Nanobody substitutions against a transposase IS30-like HTH domain-containing protein

The target is a transposase IS30-like HTH domain-containing protein.

Target sequence: MEATVQRKTLTMEDRKVLAEMWAAGERAAVIAVKLGVCPDTVYKELKRGYTGTLNELSRPAYDPARGQAEYQRRLRNRGRWRRDKEEHHGAEAET

Starting nanobody, numbered sequentially along the chain: QVQLQESGGGLVQPGGSLRLSCAASGTLFSYLTLGWYRQAPGKERELVASIDSFGRTKYAESVEGRFTISRDNVKNTLYLQMNSLKPEDTAMYYCRDFINNSWGQGTQVTVSS

Folding the sequences together gives this model.
């Protein structure tokens, strides 16, 4: 049984496609269709890879290497019960 | 799809204050980067302030120290507190969702004696 391929965890190649389409001004819904994911996955990935600046189209800039690193960091932290306020460091570690 | 609706504009004396609100509909508000733009007659629309999904803010030099952008992720609302208003702040003010490139219809701010 191919257990996980269709659930579609974004690969680094997927993140590079997302980055190219995002930088070209493509809508998140179109990117989601291209990658075979739901739009929520694209929004969450854009936040993971957000560089802190706007790109030339005035969109939040996205870096695929940052996105992958942040995803893997959160995967290592899955299951932690420590809750932090929004102003706490390591904000994406909240669960 | 995010829909945006501004309110809180009006007529105010120089030196006065106003607070603009932008109500957002839709999901995932906490993931958005949001901002306020303004457009005076005969001028291009300009960025006034922005706030990202981590709460980091950025301001145009002309408003820094006088305007404060903030967001309430529970109420799905973006705010602009405008203090020490000057006649040159007179403009239509728009909120913007940078992720979806969505705009509100605007609220007029007029600063005159």
């Amino acid at each position: 049984m191919e257990a996980t391929v269709q659930r579609k965890t974004l690969t680094m190649e997927d993140r590079k496609v997302l980055a190219e389409m995002w930088a070209a001004g493509e809508r998140a819904a179109v990117i989601a269709v291209k990658l075979g994911v739901c739009p929520d996955t694209v929004y969450k990935e854009l936040k993971r890879g957000y560089t802190g600046t706007l790109n030339e189209l005035s969109r939040p800039a996205y870096d695929p290497a940052r996105g992958q690193a942040e995803y893997q960091r959160r995967l290592r932290n899955r299951g932690r019960w420590r809750r932090d306020k929004e102003e706490h460091h390591g904000a994406e570690a909240e669960t | 799809q995010v829909q945006l609706q501004e309110s809180g504009g009006g007529l105010v004396q120089p030196g006065g204050s106003l607070r603009l609100s932008c109500a957002a509909s839709g999901t995932l508000f906490s993931y958005l980067t949001l901002g306020w733009y303004r457009q005076a007659p005969g001028k291009e629309r300009e960025l006034v302030a922005s706030i990202d999904s981590f709460g980091r803010t950025k301001y145009a030099e002309s408003v820094e120290g006088r305007f404060t952008i903030s967001r309430d992720n529970v109420k799905n609302t973006l705010y602009l507190q405008m203090n020490s208003l000057k006649p040159e702040d007179t403009a239509m003010y728009y909120c913007r969702d940078f992720i979806n490139n969505s705009w509100g219809q605007g609220t007029q701010v007029t600063v005159s004696s």

Every structure and binding outcome here comes from prediction, and none has been measured.

Trial 1 examines D52Y, in the binder's CDR2, and the result is a predicted loss of binding relative to the baseline, which is the starting design. A small acid becomes a large aromatic residue, but neither version has a reliable placement on the target, so contacts cannot explain the loss.

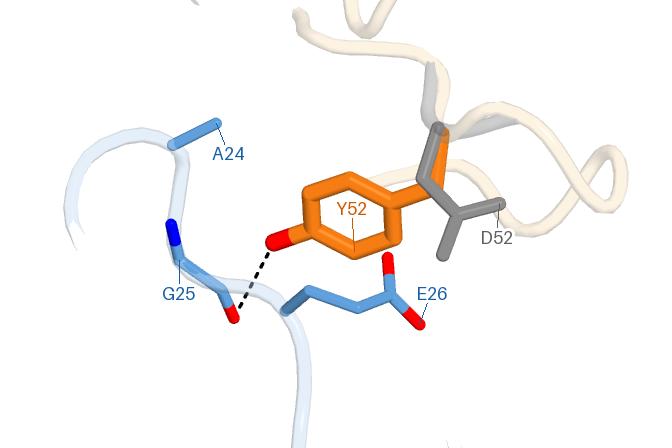
D52Y near target Ala24, Gly25 and Glu26, with the old binder laid onto the new pose, the old side chain gray, the new one orange and target residues blue. Throughout, dashed lines are the polar contacts of just the one model drawn; the discussion ignores those that don't recur across predictions.

In trial 2, the Y31R+F98R variant is predicted to bind less tightly than the baseline. Aromatic residues in CDR1 and CDR3 both become long, positively charged arginines. The binder still finds no dependable position, and the effects of the two substitutions cannot be separated.

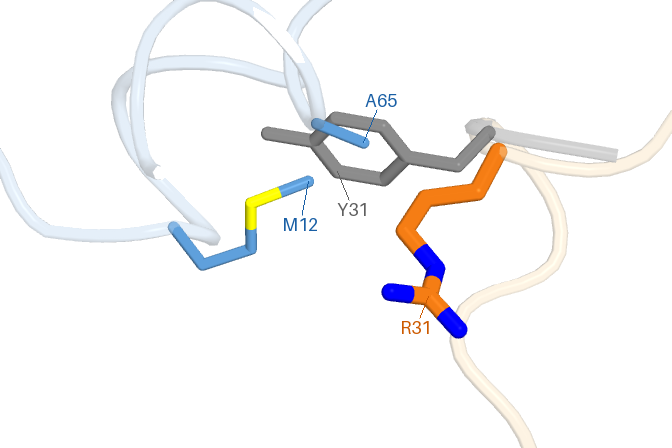
Y31R near target Met12 and Ala65, with the old binder laid onto the new pose.

Trial 3, I99S, greatly improves predicted affinity. With a small polar residue replacing a bulky hydrophobic one in CDR3, the binder now settles on a defined site. Its Ser99 makes a backbone hydrogen bond to target Arg59 and rests against Pro60 in the same target loop. A backbone bond does not require serine, so the contacts explain the gain only in part. I99S is carried into the baseline.

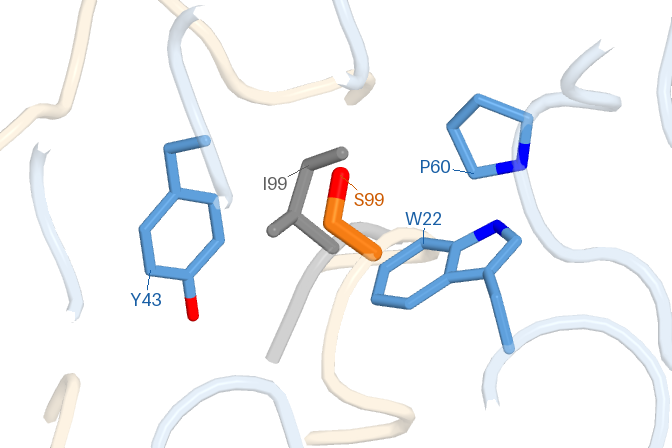
I99S beside target Trp22, Tyr43 and Pro60.

Trial 4 tests L28G+S53L, and the result is a large loss in predicted binding. In CDR1, Leu28 lies against Asp40 and Tyr43 on a target helix, whereas glycine keeps no steady contact. In CDR2, Leu53 retains the serine's contact with target Lys47 and adds Tyr50. Stripping the leucine from the helix is a plausible cause, though neither substitution is isolated.

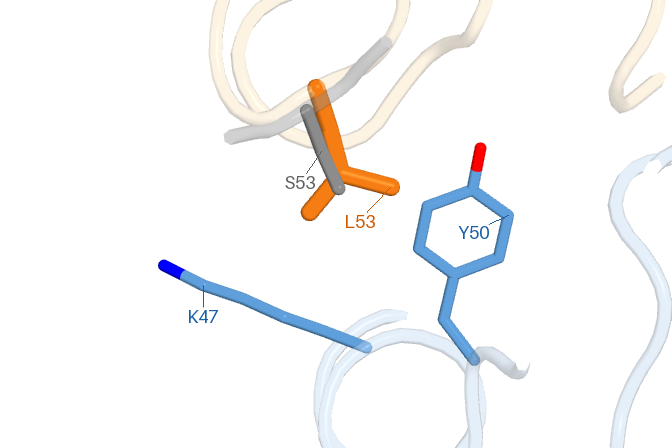
S53L beside target Lys47 and Tyr50.

In trial 5, the S99D variant is expected to bind far less tightly than the baseline. The serine's contacts with target Arg59 and Pro60 give way to an uncertain placement of the whole binder. An acid might seem a natural partner for the arginine, but the baseline's bond runs through backbone and is no evidence of room for a salt bridge.

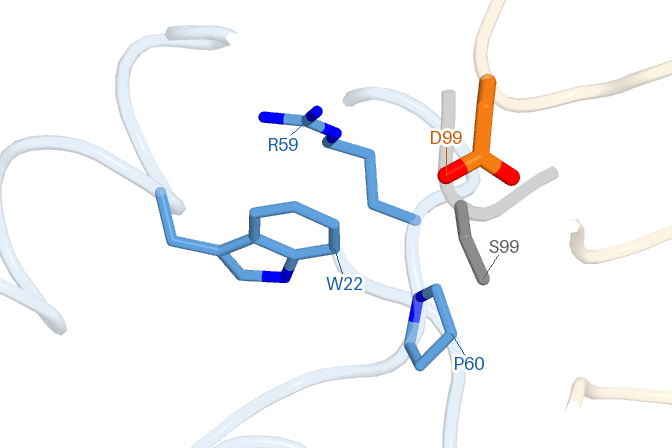
S99D beside target Trp22, Arg59 and Pro60.

Trial 6, N100Q, sharply weakens predicted affinity. Both asparagine and glutamine at this CDR3 position hydrogen-bond to target Tyr43, so the contacts do not account for the drop. Glutamine is one methylene longer, and may make the bond only at some cost to the fit of the loop.

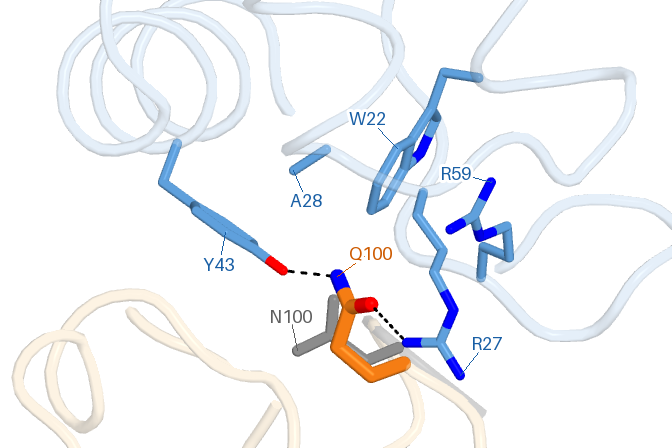
N100Q among target Trp22, Arg27, Ala28, Tyr43 and Arg59.

Trial 7 examines R56K+F98H, and the result is a predicted gain in binding over the baseline. CDR2 residue 56 only grazes target Gly52, whether it is arginine or lysine. In CDR3, Phe98 leans on target Leu54 and Ser58, while His98 instead hydrogen-bonds to the Ser58 backbone. A polar ring may suit the backbone groups of this loop, but the gain belongs to the pair. Both substitutions join I99S in the baseline.

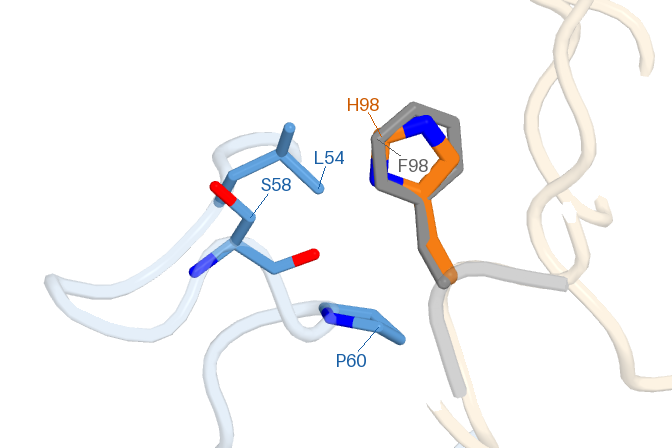
F98H beside target Leu54, Ser58 and Pro60.

In trial 8, the S53A variant is predicted to bind less tightly than the baseline. Alanine touches target Lys47 just as serine does, so no lost contact explains the result. The hydroxyl may help shape CDR2 or suit the polar surroundings of the lysine.

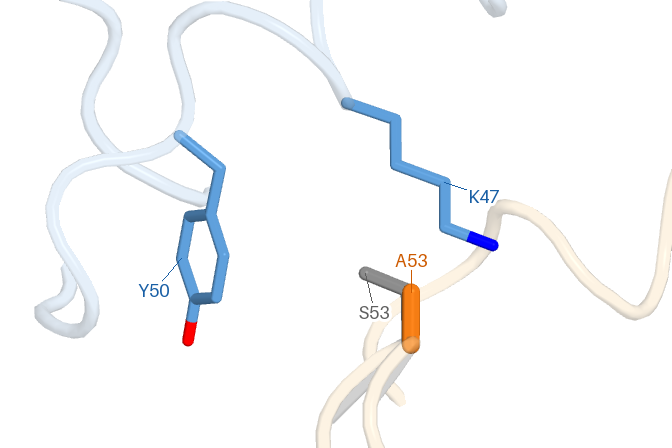
S53A beside target Lys47 and Tyr50.

Trial 9, S99V, leaves predicted affinity about where it is. Valine gives up the backbone bond to target Arg59, keeps Pro60 and reaches Tyr43, while binder Thr33 loses its own contact with Pro60. New hydrophobic packing may offset these losses. The baseline keeps Ser99.

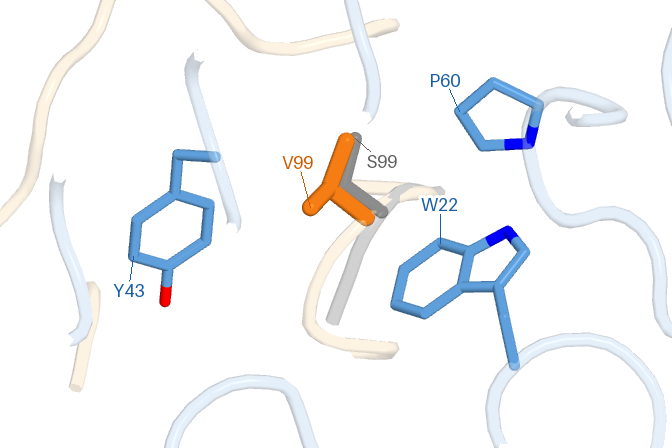
S99V beside target Trp22, Tyr43 and Pro60.

Trial 10 tests T33Y+H98Y, and predicted binding is roughly level with the baseline. In CDR1, Thr33 meets only target Pro60, while Tyr33 also reaches Tyr50 and Leu54. Binder Ser30 gains a backbone hydrogen bond to target Lys47. Meanwhile, binder Tyr98 trades the histidine's hydrogen bond for packing against target Leu54 and Ser58. Gains and losses may cancel, and neither substitution is kept.

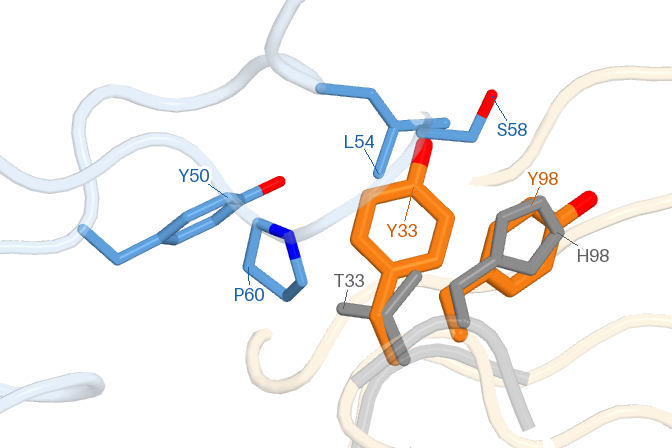
T33Y+H98Y beside target Tyr50, Leu54, Ser58 and Pro60.

In trial 11, the L32I+D52T variant is computed to bind far less tightly than the baseline. Binder Leu32, in CDR1, merely brushes target Tyr43, but binder Asp52 both hydrogen-bonds to target Tyr50 and sits against it. The variant cannot be placed reliably. Losing the carboxylate is the likelier cause, although isoleucine could also disturb CDR1.

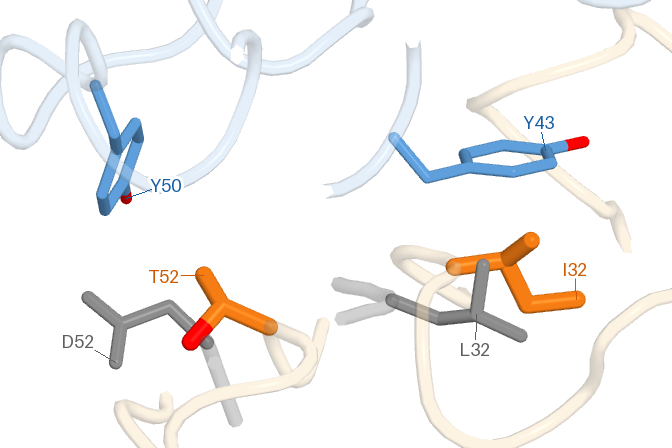
L32I+D52T beside target Tyr43 and Tyr50.

Trial 12, N100V, greatly weakens predicted affinity. In this baseline, Asn100 lies against target Tyr43 as well as hydrogen-bonding to it, and with valine the binder has no settled position. Valine's side chain cannot form that bond. Taken with N100Q, this suggests that both polarity and length matter.

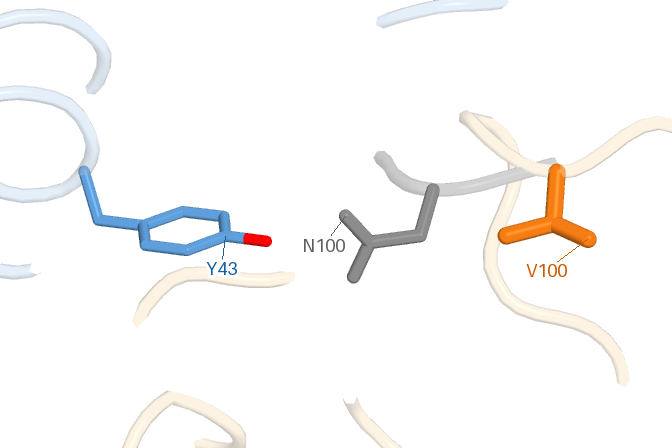
N100V near target Tyr43, with the variant laid onto the earlier design's pose.

Trial 13 examines Y31L+S99I, and the result is a large predicted loss of binding. Binder Tyr31 spans Tyr43, Lys44 and Lys47 on the target helix, a surface that a broad ring may cover better than leucine. Binder Ser99 holds the neighboring target loop. The variant has no dependable placement, but restoring the starting design's Ile99 could be enough to cause that, so the cost of Y31L is unknown.

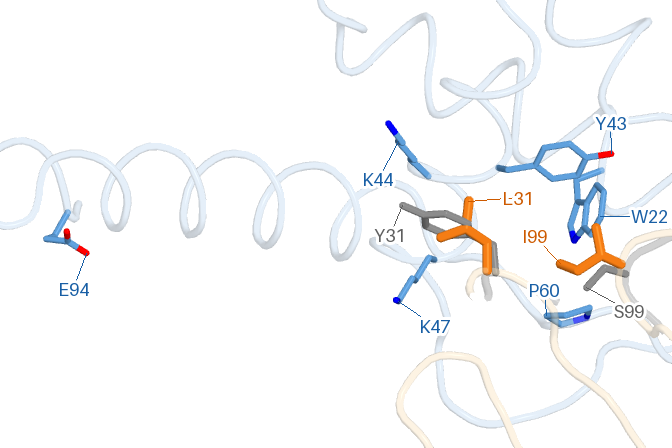
Y31L+S99I among target Trp22, Tyr43, Lys44, Lys47, Pro60 and Glu94.

In trial 14, the K56T+H98E variant is predicted to bind far less tightly than the baseline. The binder adopts a different pose, in which Thr56 hydrogen-bonds to target Arg74 instead of skimming Gly52 as lysine does. Binder Glu98 makes no lasting contact, so the bond to target Ser58 is gone. Either substitution could drive the shift.

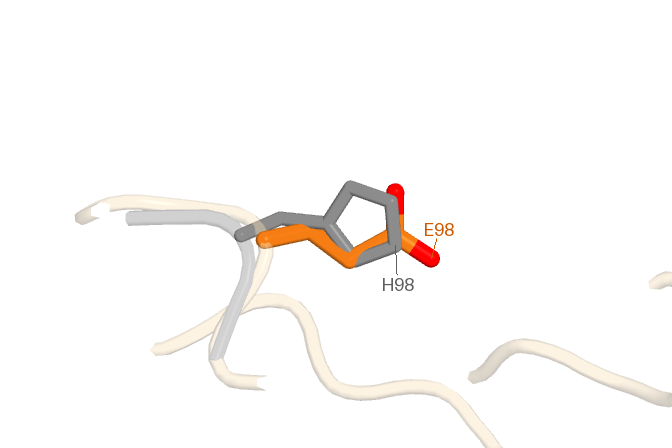
H98E, with the old binder laid onto the new pose and no target residue close enough to draw.

Trial 15, S53D+N100S, sharply lowers predicted affinity. The baseline's Ser53 touches target Lys47 and its Asn100 bonds to target Tyr43, while the variant's position is unresolved. Any attraction between the new acid and the lysine is evidently insufficient. Serine may be too short at binder position 100, consistent with the other losses there, though S53D may contribute.

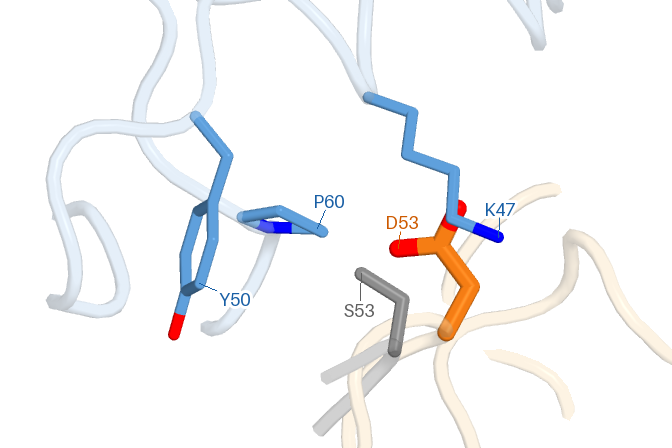
S53D beside target Lys47, Tyr50 and Pro60.

Trial 16 tests D52Y on the present baseline, and the result is a large loss in predicted binding. Binder Asp52 has a hydrogen bond and close contact with target Tyr50, whereas the tyrosine variant yields no trustworthy complex. The ring is probably too bulky to take over the short carboxylate's role.

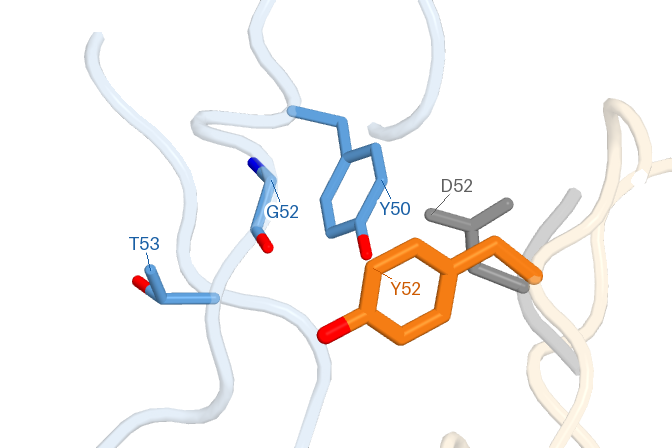
D52Y near target Tyr50, Gly52 and Thr53, with the variant laid onto the earlier design's pose.

In trial 17, the S99A variant is expected to bind far less tightly than the baseline. Removing only the hydroxyl from the residue that meets target Arg59 and Pro60 leaves the binder without a clear placement. Yet valine also lacks a hydroxyl and is tolerated. Alanine may offer neither serine's polarity nor valine's extra packing.

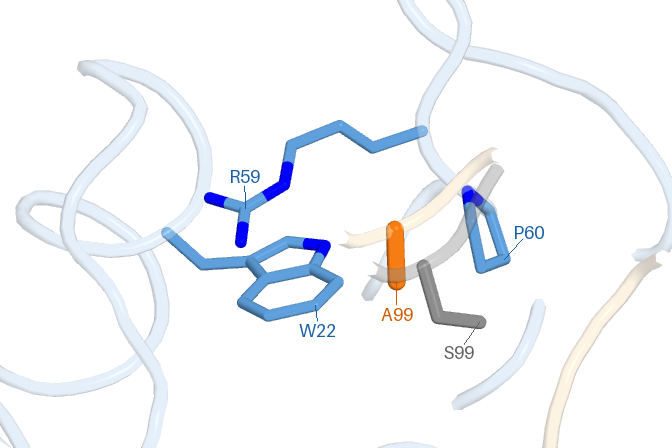
S99A near target Trp22, Arg59 and Pro60, with the variant laid onto the earlier design's pose.

Trial 18, L28F+S99G, weakens predicted affinity. Binder Phe28 keeps the leucine's contacts with target Asp40 and Tyr43 and adds Pro39. Binder Gly99 preserves the backbone bond to target Arg59 but no longer touches Pro60. That lost packing, or a more flexible CDR3, may be responsible, although the phenylalanine could also play a part.

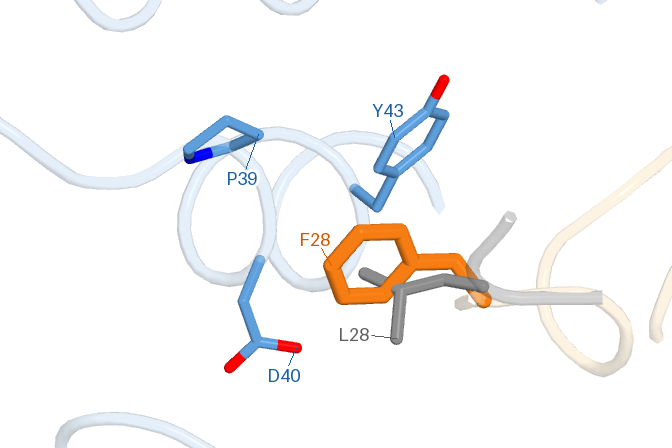
L28F beside target Pro39, Asp40 and Tyr43.

Trial 19 examines D52E, and the result is a large predicted loss of binding. Glutamate keeps the charge of the aspartate that bonds to target Tyr50, yet the binder no longer docks convincingly. Together with the tyrosine and threonine variants, this suggests that the site needs a carboxylate at aspartate's particular reach.

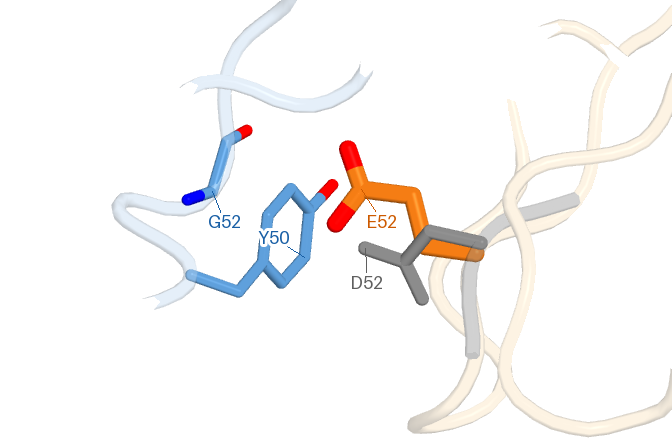
D52E near target Tyr50 and Gly52, with the variant laid onto the earlier design's pose.

The best design overall is R56K+F98H+I99S, the baseline since trial 7. It is predicted to bind far better than the starting design, and its interface is modelled with moderate confidence.

Final sequence: QVQLQESGGGLVQPGGSLRLSCAASGTLFSYLTLGWYRQAPGKERELVASIDSFGKTKYAESVEGRFTISRDNVKNTLYLQMNSLKPEDTAMYYCRDHSNNSWGQGTQVTVSS

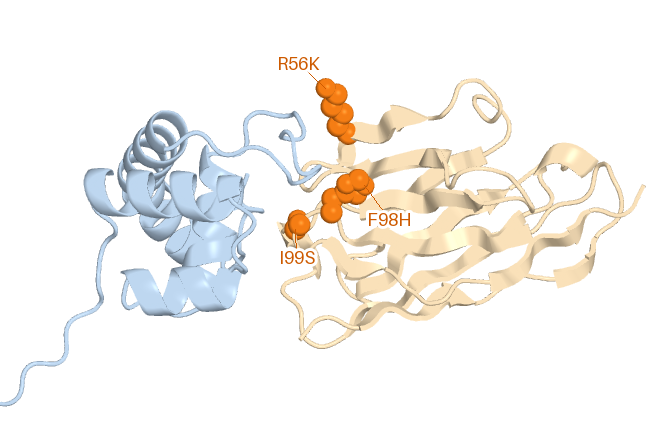
The whole final complex, with the target pale blue, the binder pale orange and the side chains changed by R56K+F98H+I99S as orange spheres.

The predictions favor a binder that covers both the target helix from Asp40 to Lys47 and the loop residues from Tyr50 to Pro60. Against the helix, the binder uses hydrophobic Leu28 and aromatic Tyr31, while its Phe54 bridges target Lys47 and Tyr50, though none of these is tested alone. The clearest preferences are for short hydrogen-bonding side chains facing the target's tyrosines: binder Asp52 for Tyr50 and binder Asn100 for Tyr43. Serine is also preferred to alanine at binder position 53, next to target Lys47.

Along target Ser58 to Pro60, the predictions favor serine at binder position 99, with valine about equal, and histidine at 98 in combination with lysine at 56. Binder Thr33 adds contact with target Pro60, and tyrosines at 33 and 98 together bring no net benefit. Choices to avoid are isoleucine, alanine or aspartate at 99, and any of the tested replacements at 52 or 100, where even one added methylene costs a great deal of predicted affinity.